# Designing a minibinder against an Acinetobacter IclR family protein

The target is an IclR family transcriptional regulator domain-containing protein from Acinetobacter.

Target sequence: MFSSHDILEVLQDIHRETGETVAIVTKNDIYLQYIQIIESVHALRFHVDENAIRPLTMSSNGWMLMSTMNDKAIDNTVRRANTITQKDGIRFEVDDMMARIRQVREQGYASAEHIPFVGGGTICVLLPMTIQGQPVTMGLGGALDRIKQNYDHYLELLLNGVQQLKKSDSFHQPIELSH

Starting minibinder, 75 residues: MLEEFENLSTEQYIEVFKAALEFEKEVFKLFQEKEKKAKGSDESSRELPSKVIGSEAYKKADEEVRKKLREIKNQ

In silico complex, binder last:
Amino acid sequence: MFSSHDILEVLQDIHRETGETVAIVTKNDIYLQYIQIIESVHALRFHVDENAIRPLTMSSNGWMLMSTMNDKAIDNTVRRANTITQKDGIRFEVDDMMARIRQVREQGYASAEHIPFVGGGTICVLLPMTIQGQPVTMGLGGALDRIKQNYDHYLELLLNGVQQLKKSDSFHQPIELSH
Amino acid sequence: MLEEFENLSTEQYIEVFKAALEFEKEVFKLFQEKEKKAKGSDESSRELPSKVIGSEAYKKADEEVRKKLREIKNQ
Repeated sequence: MFSSHDILEVLQDIHRETGETVAIVTKNDIYLQYIQIIESVHALRFHVDENAIRPLTMSSNGWMLMSTMNDKAIDNTVRRANTITQKDGIRFEVDDMMARIRQVREQGYASAEHIPFVGGGTICVLLPMTIQGQPVTMGLGGALDRIKQNYDHYLELLLNGVQQLKKSDSFHQPIELSH
Repeated sequence: MLEEFENLSTEQYIEVFKAALEFEKEVFKLFQEKEKKAKGSDESSRELPSKVIGSEAYKKADEEVRKKLREIKNQ
């Protein structure tokens, strides 16, 4: 509970500094699960339906979450996600997704343009703790051109938020929300 | 979502999303190329997005996808 408050404070600070939609996201099986969303103050903004069902392959948060998995689990996740999205003609080549996941893991952030929302941009990072045993991301999204204009600054804010949480976590155990 | 894409039919939305995926594949390749060029420059593998989105290859890809998205929207 104490560490959950720290996460919310970091998220609120990034929202205040950027005005963008910000979110804490985890996974449930092969789908995204939004834990917290703070909507943008900008006139052009993303509205995120926290109840939307979205396979992990369909967003930068999903790519970041898959970066915590081993290759067999990633392969299975991509193949299962494809069976759902292929109905609409959307398919991700497994080798291409594996290369993307490895790059995301190495660089320490994920970003996407037009995905999942056409005209939007997203950037996210992996948080240094788990919630109920699951990895979690923190990210932001907004109108693509605004995201591009602030890309480096927004990434820096997210990475600094991770560092703030790492320093706080040195005195706490991983977050467990099973209560 | 930006207002200009709010009133797409399901078929138009799928077409727009597929065009966006092809563009994203191109952008990913540009990020990979910048990471390779940054080898040995520092211990961090972090590549700043501004270097990628400022490249001529990105600008060309961005222009092409925006043209495609407008065509789909107006169909």

All structures and all shifts in binding described here are computational predictions, and none has been checked by measurement.

## Trial 1: R46Q

The starting design is our first template, meaning the best design so far, on which each change is made. Its Arg46, in helix 3, only grazes the target's Gln107, Tyr109 and Leu159. In terms of binding the target, R46Q presumably leaves the binder on par with the template, so we keep arginine.

Gln46 still brushes Gln107 and Tyr109 but no longer reaches Leu159. Losing the charge and some length costs nothing apparent, which suggests that the arginine does little in this pose.

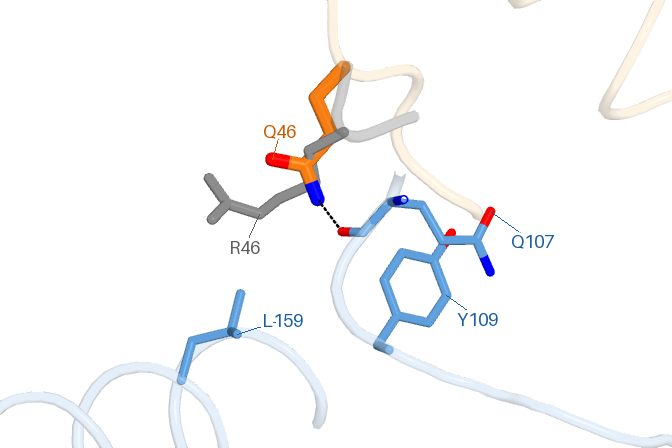
R46Q beside the target's Gln107, Tyr109 and Leu159, with the old side chain gray, the new one orange and target residues blue, as in all the close-ups. Dashes in these pictures mark polar contacts in a single prediction; only those that persist from model to model count as bonds in the text.

## Trial 2: Y58L

Tyr58, in binder helix 4, packs against the target's Glu113 and Lys148 and hydrogen bonds to both. Incorporating Y58L is predicted to reduce affinity sharply, and the template stands.

The variant cannot be placed on the target with any confidence, so there are no new contacts to read. Leucine keeps the hydrophobic character but has neither the flat ring nor the hydroxyl. The likely problem is that these two charged target residues need a partner that can both lie against them and hydrogen bond to them.

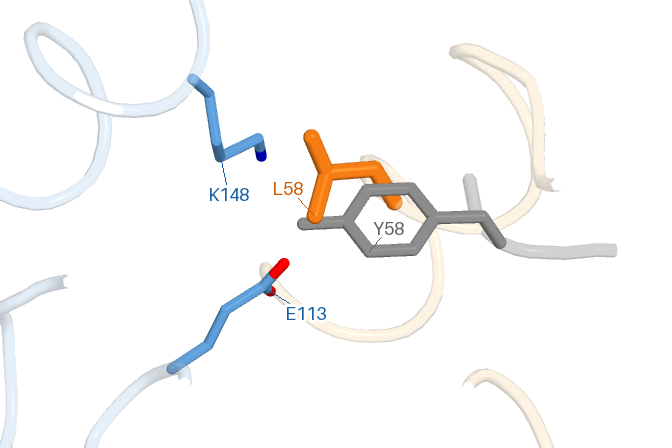
Y58L laid onto the template's pose, with the target's Glu113 and Lys148.

## Trial 3: L2V

Leu2, in binder helix 1, rests on the target's Leu44 and Gly119. In the L2V mutant, predicted binding is preserved, and with no clear gain we stay with leucine.

Val2 keeps Gly119 and trades Leu44 for Ala143, while elsewhere the binder's Glu35 settles against the target's Gln103. This end of the binder seems adaptable, with a smaller aliphatic side chain finding a comparable resting place.

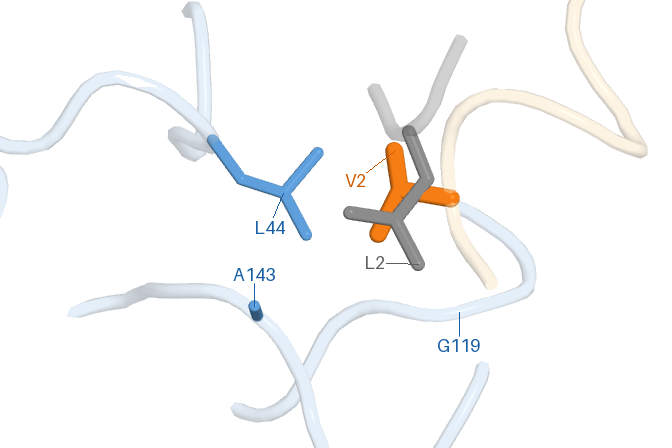
L2V with the target's Leu44, Gly119 and Ala143.

## Trial 4: P49V

Pro49, early in binder helix 3, packs against the target's Tyr109, Tyr151 and Leu155. Against the target, the P49V variant is predicted to perform far worse than the template, and it is dropped.

No reliable pose emerges. Valine is similar in size and also nonpolar, so shape is the more plausible cause. Its branched beta carbon is awkward in a helix and may fit poorly against the two target tyrosines. That would be an objection to valine, and need not mean that only proline will do.

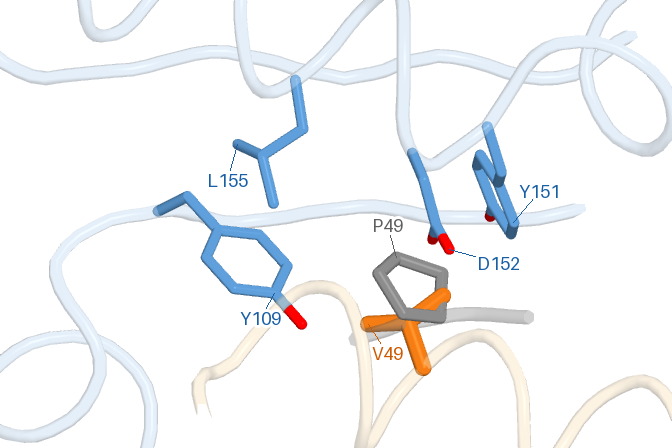
P49V laid onto the template's pose, with the target's Tyr109, Tyr151, Asp152 and Leu155.

## Trial 5: L2Q/F23L

Two binder residues change together here. Leu2 lies on the target's Leu44 and Gly119, and Phe23, in helix 2, lies on Glu113 and His114. With L2Q/F23L, predicted binding suffers, so neither change is kept.

The pose is too uncertain to give contacts for either new residue. Glutamine puts a polar amide where an aliphatic group sat, and leucine removes an aromatic face from beside His114. Either could hurt, and this trial alone cannot divide the blame.

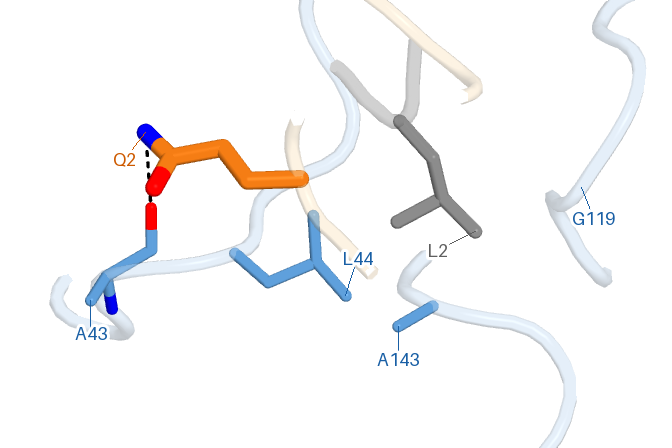
The L2Q change with the target's Ala43, Leu44, Gly119 and Ala143.

## Trial 6: F23H

This time the binder's Phe23, with its ring against the target's Glu113 and His114, changes alone. F23H presumably makes the binder far inferior to the template in binding the target, and phenylalanine stays.

Again the modelling finds no trustworthy arrangement of the complex. Histidine is flat and aromatic, but it is smaller and much more polar, and it costs more to strip of water. I infer that a ring alone is not enough, and that the site needs the broad nonpolar face of phenylalanine.

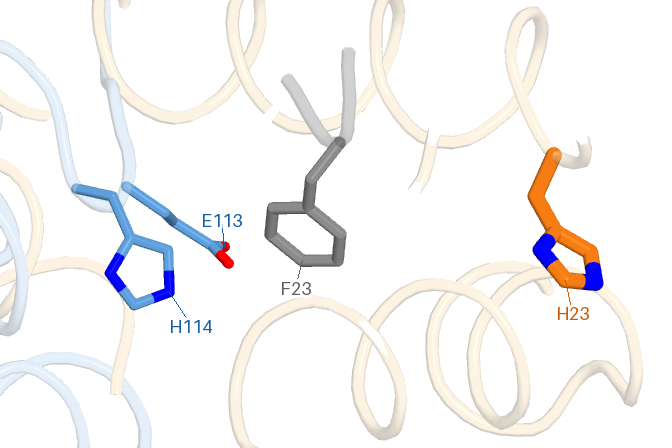
F23H laid onto the template's pose, with the target's Glu113 and His114.

## Trial 7: E24Y

Glu24, in binder helix 2, forms a salt bridge with the target's Arg100 and also hydrogen bonds to it through its own backbone. It makes another hydrogen bond to the backbone of Glu113 and packs against Ala112 and Ile115. Introducing E24Y is expected to lower affinity greatly, so the template is unchanged.

The variant has no dependable pose. Tyrosine cannot supply the charge that pairs with Arg100, and its rigid ring probably crowds a space suited to a slim, flexible acid.

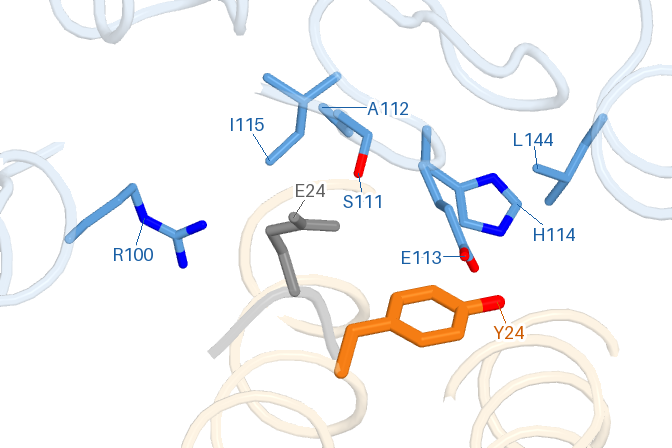
E24Y laid onto the template's pose, with target residues including Arg100, Ala112, Glu113 and Ile115.

## Trial 8: E47R

Glu47, near the start of binder helix 3, makes only glancing contact with the target's Tyr109. In the E47R mutant, predicted binding is diminished, and the change is set aside.

Arg47 cannot be positioned confidently, and the faint original contact does not explain the loss. One possibility lies within the binder, since an acid near the amino end of a helix tends to stabilize it.

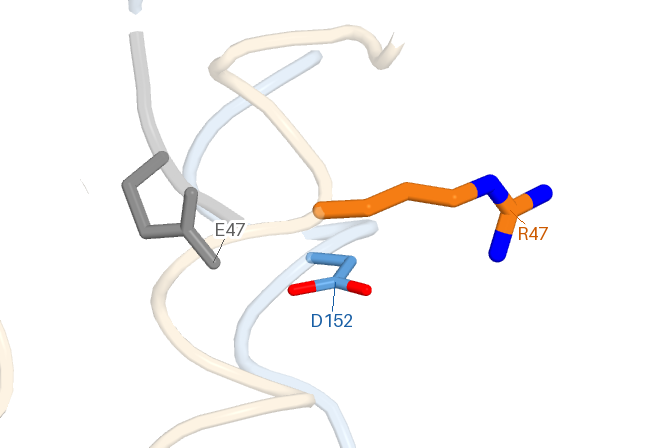
E47R laid onto the template's pose, with the target's Asp152.

## Trial 9: Q32N

Gln32, in binder helix 2, just reaches the target's Ala99 and Gln103. The Q32N variant is computed to bind about as well as the template, which we retain.

Asn32, one methylene shorter, brushes only Gln103. Farther away, the binder's Leu2 picks up the target's Gly120 and its Leu69 closes on His114, without any clear net benefit. Position 32 appears to lie at the rim, where either amide serves.

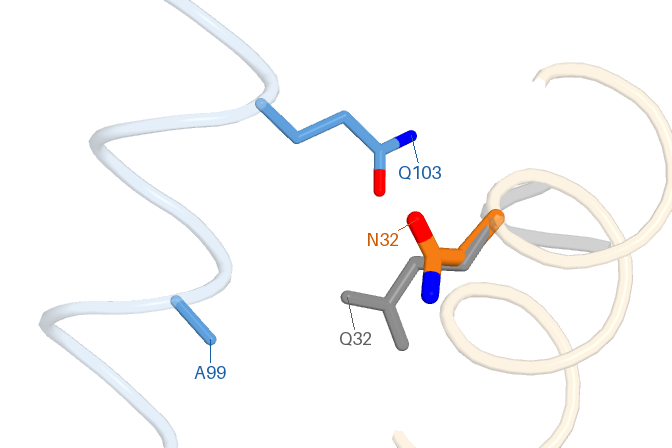
Q32N with the target's Ala99 and Gln103.

## Trial 10: E47M

We return to the binder's Glu47 and its light touch on the target's Tyr109. With E47M, modelled binding suffers, and glutamate remains.

There is no convincing pose to inspect. Methionine is uncharged, so the earlier loss with arginine is unlikely to come solely from adding a positive charge. Both changes remove the carboxylate, which points to a role for the acid itself, although the contacts do not reveal one.

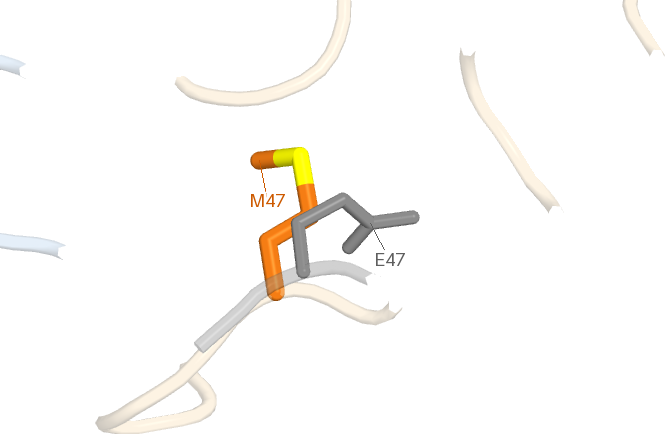
E47M, with no target residue near enough to be drawn.

## Trial 11: L69F

Leu69, in binder helix 4, sits at the edge of contact with the target's His114 and Val118. In terms of binding the target, L69F presumably makes the binder superior to the template, and this variant becomes the new template.

Phe69 packs properly against both residues, so the larger ring probably fills a gap that leucine left open. The surroundings adjust too. The binder's Tyr13 moves its hydrogen bond from the backbone of the target's Pro116 to that of Val118, where it now also packs, and Glu24 loses its packing against Ala112.

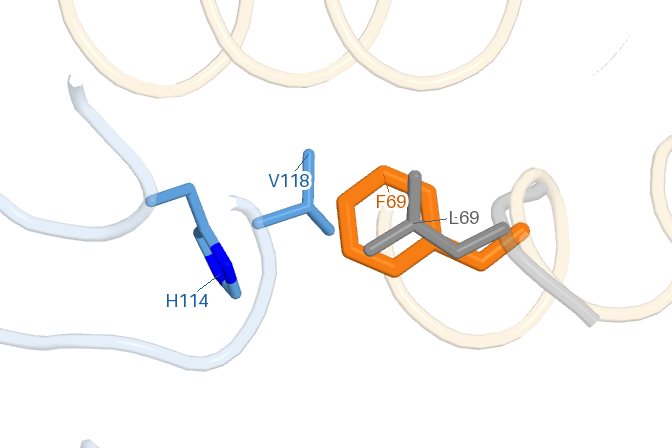
L69F with the target's His114 and Val118.

## Trial 12: I53W

In the template, which now carries L69F, Ile53 of helix 3 packs against the target's Lys148 and Tyr151. Incorporating I53W is predicted to boost affinity, and it is carried forward with L69F.

Trp53 keeps both contacts and adds a hydrogen bond to the target's Glu113, presumably through the indole NH. Tryptophan seems well matched to this mixed site, offering a broad face to the lysine chain and tyrosine ring and a donor to the glutamate.

Elsewhere, the binder's Tyr13 leaves Val118, regains the Pro116 backbone and packs against Phe117. Its Ile14 gains the target's Ile90, while its Leu21 loses Ile115.

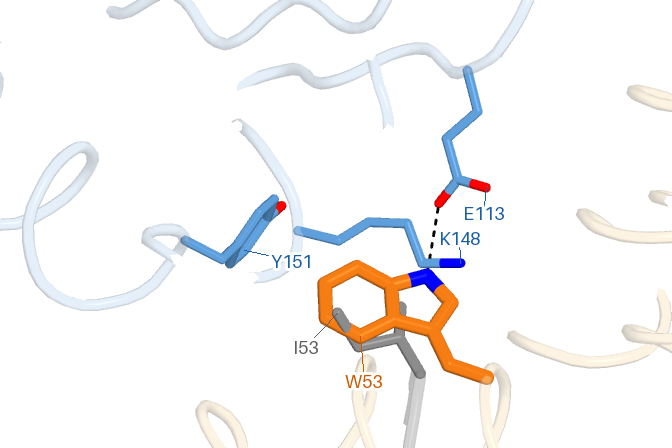
I53W with the target's Glu113, Lys148 and Tyr151.

## Trial 13: R46P

In the current template, the binder's Arg46 skims the target's Asp152, Leu155 and Leu159. In the R46P mutant, predicted binding is essentially preserved, so the template stays as it is.

Pro46 retains only a slight contact with Asp152. Proline is often tolerated in the first turn of a helix, which may be why so drastic a change passes quietly. As with glutamine, the arginine appears dispensable in this setting.

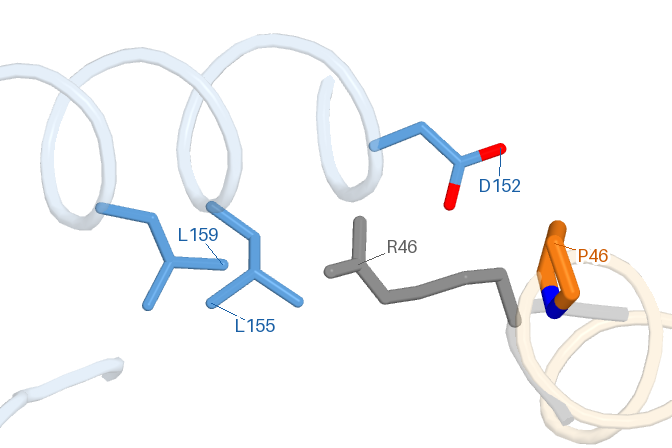
R46P with the target's Asp152, Leu155 and Leu159.

## Trial 14: F5Y/P49M

The binder's Phe5, in helix 1, is now only loosely in touch with the target's Arg45 and the loop from Phe117 to Gly120. Its Pro49 packs against Tyr151. Against the target, the F5Y/P49M variant is predicted to perform better than the template, and both changes join L69F and I53W.

Tyr5 packs against Phe117 and hydrogen bonds to the backbone of Val118, whereas Met49 merely grazes Glu113. The binder's Phe31, Ser45 and Arg46 gain packing against the target's Gln103, Gln107 and Tyr151, respectively. In exchange, Ile14 loses its packing with Ile90, Phe17 with Phe92, and Tyr58 with Lys148.

The new hydroxyl may anchor helix 1, and methionine may let the start of helix 3 settle differently. Neither change is tried alone, so the credit belongs to the pair. Proline is evidently replaceable in this context, and unbranched methionine may fit the helix better than valine would.

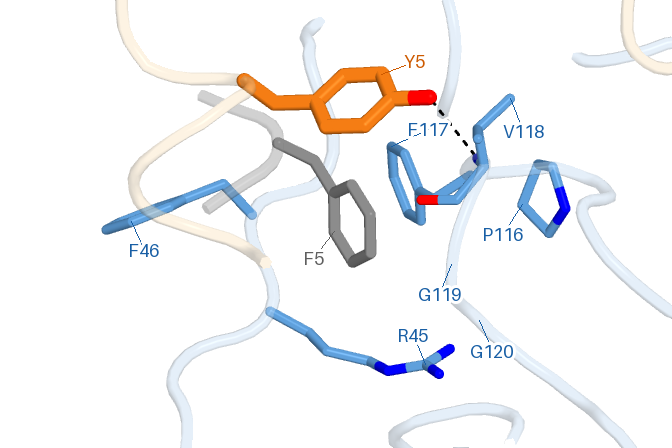
The F5Y change with the target's Arg45, Phe46 and the loop from Pro116 to Gly120.

## Trial 15: F23L

The binder's Phe23 still lies against the target's Glu113 and His114 in this template. With F23L alone, predicted binding suffers badly, and the change is rejected.

Leu23 holds on to His114 but loses Glu113. The binder's Glu24 gains hydrogen bonds to Arg100 and the Glu113 backbone, and its Ser45 gains one to Tyr109, but these evidently do not compensate. Leucine is nonpolar without being flat, and histidine is flat but polar, so the site probably needs both properties together. F23L may therefore have contributed to the loss in trial 5, although the template there was different.

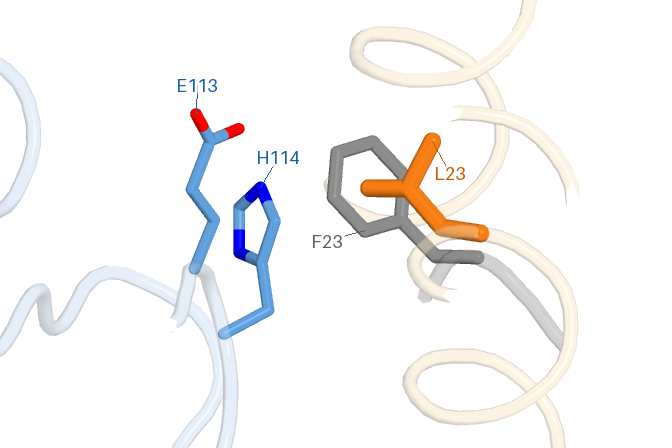
F23L with the target's Glu113 and His114.

## The best design

The best design carries F5Y/P49M/I53W/L69F. It is predicted to bind far better than the starting design, and its interface is modelled with confidence.

Final sequence: MLEEYENLSTEQYIEVFKAALEFEKEVFKLFQEKEKKAKGSDESSRELMSKVWGSEAYKKADEEVRKKFREIKNQ

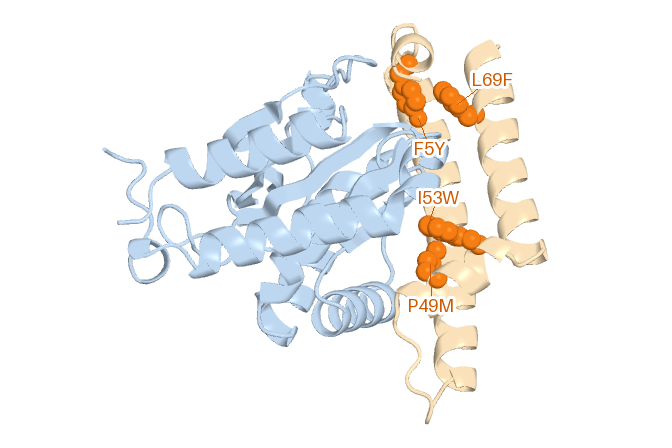
The whole final complex, with the target pale blue, the binder pale orange and the side chains that differ from the start as orange spheres.

## What this target wants from a binder

The predictions favor a binder that surrounds the target's stretch from Glu113 to Val118 with aromatic side chains. Phe23 covers Glu113 and His114, and Phe69 improves on leucine beside Val118. Where the target presents Glu113 and Lys148, the preferred rings can also hydrogen bond, as Trp53 and Tyr58 do. Tyr5 similarly combines packing on Phe117 with a bond to the Val118 backbone, though its support comes only in combination with Met49.

Helix 2 supplies much of the remaining interface, and the predictions favor keeping its acidic Glu24 opposite the target's Arg100. The binder's Phe17 meets Met58, Ile90 and Pro116, its Leu21 meets Phe92, and its Phe28 meets Ala99, Arg100 and Gln103. These hydrophobic positions go untested, as does the salt bridge from the binder's Arg66 to Asp145.

The models are more permissive at the rim, accepting valine at binder position 2, asparagine at 32, and glutamine or proline at 46. Arg46 does pair with Asp152 in the final complex, so it may matter more there. The predictions argue against leucine or histidine at 23, tyrosine at 24, valine at 49 and leucine at 58. They also favor keeping Glu47, a reminder that a residue with little visible contact is not always free to change.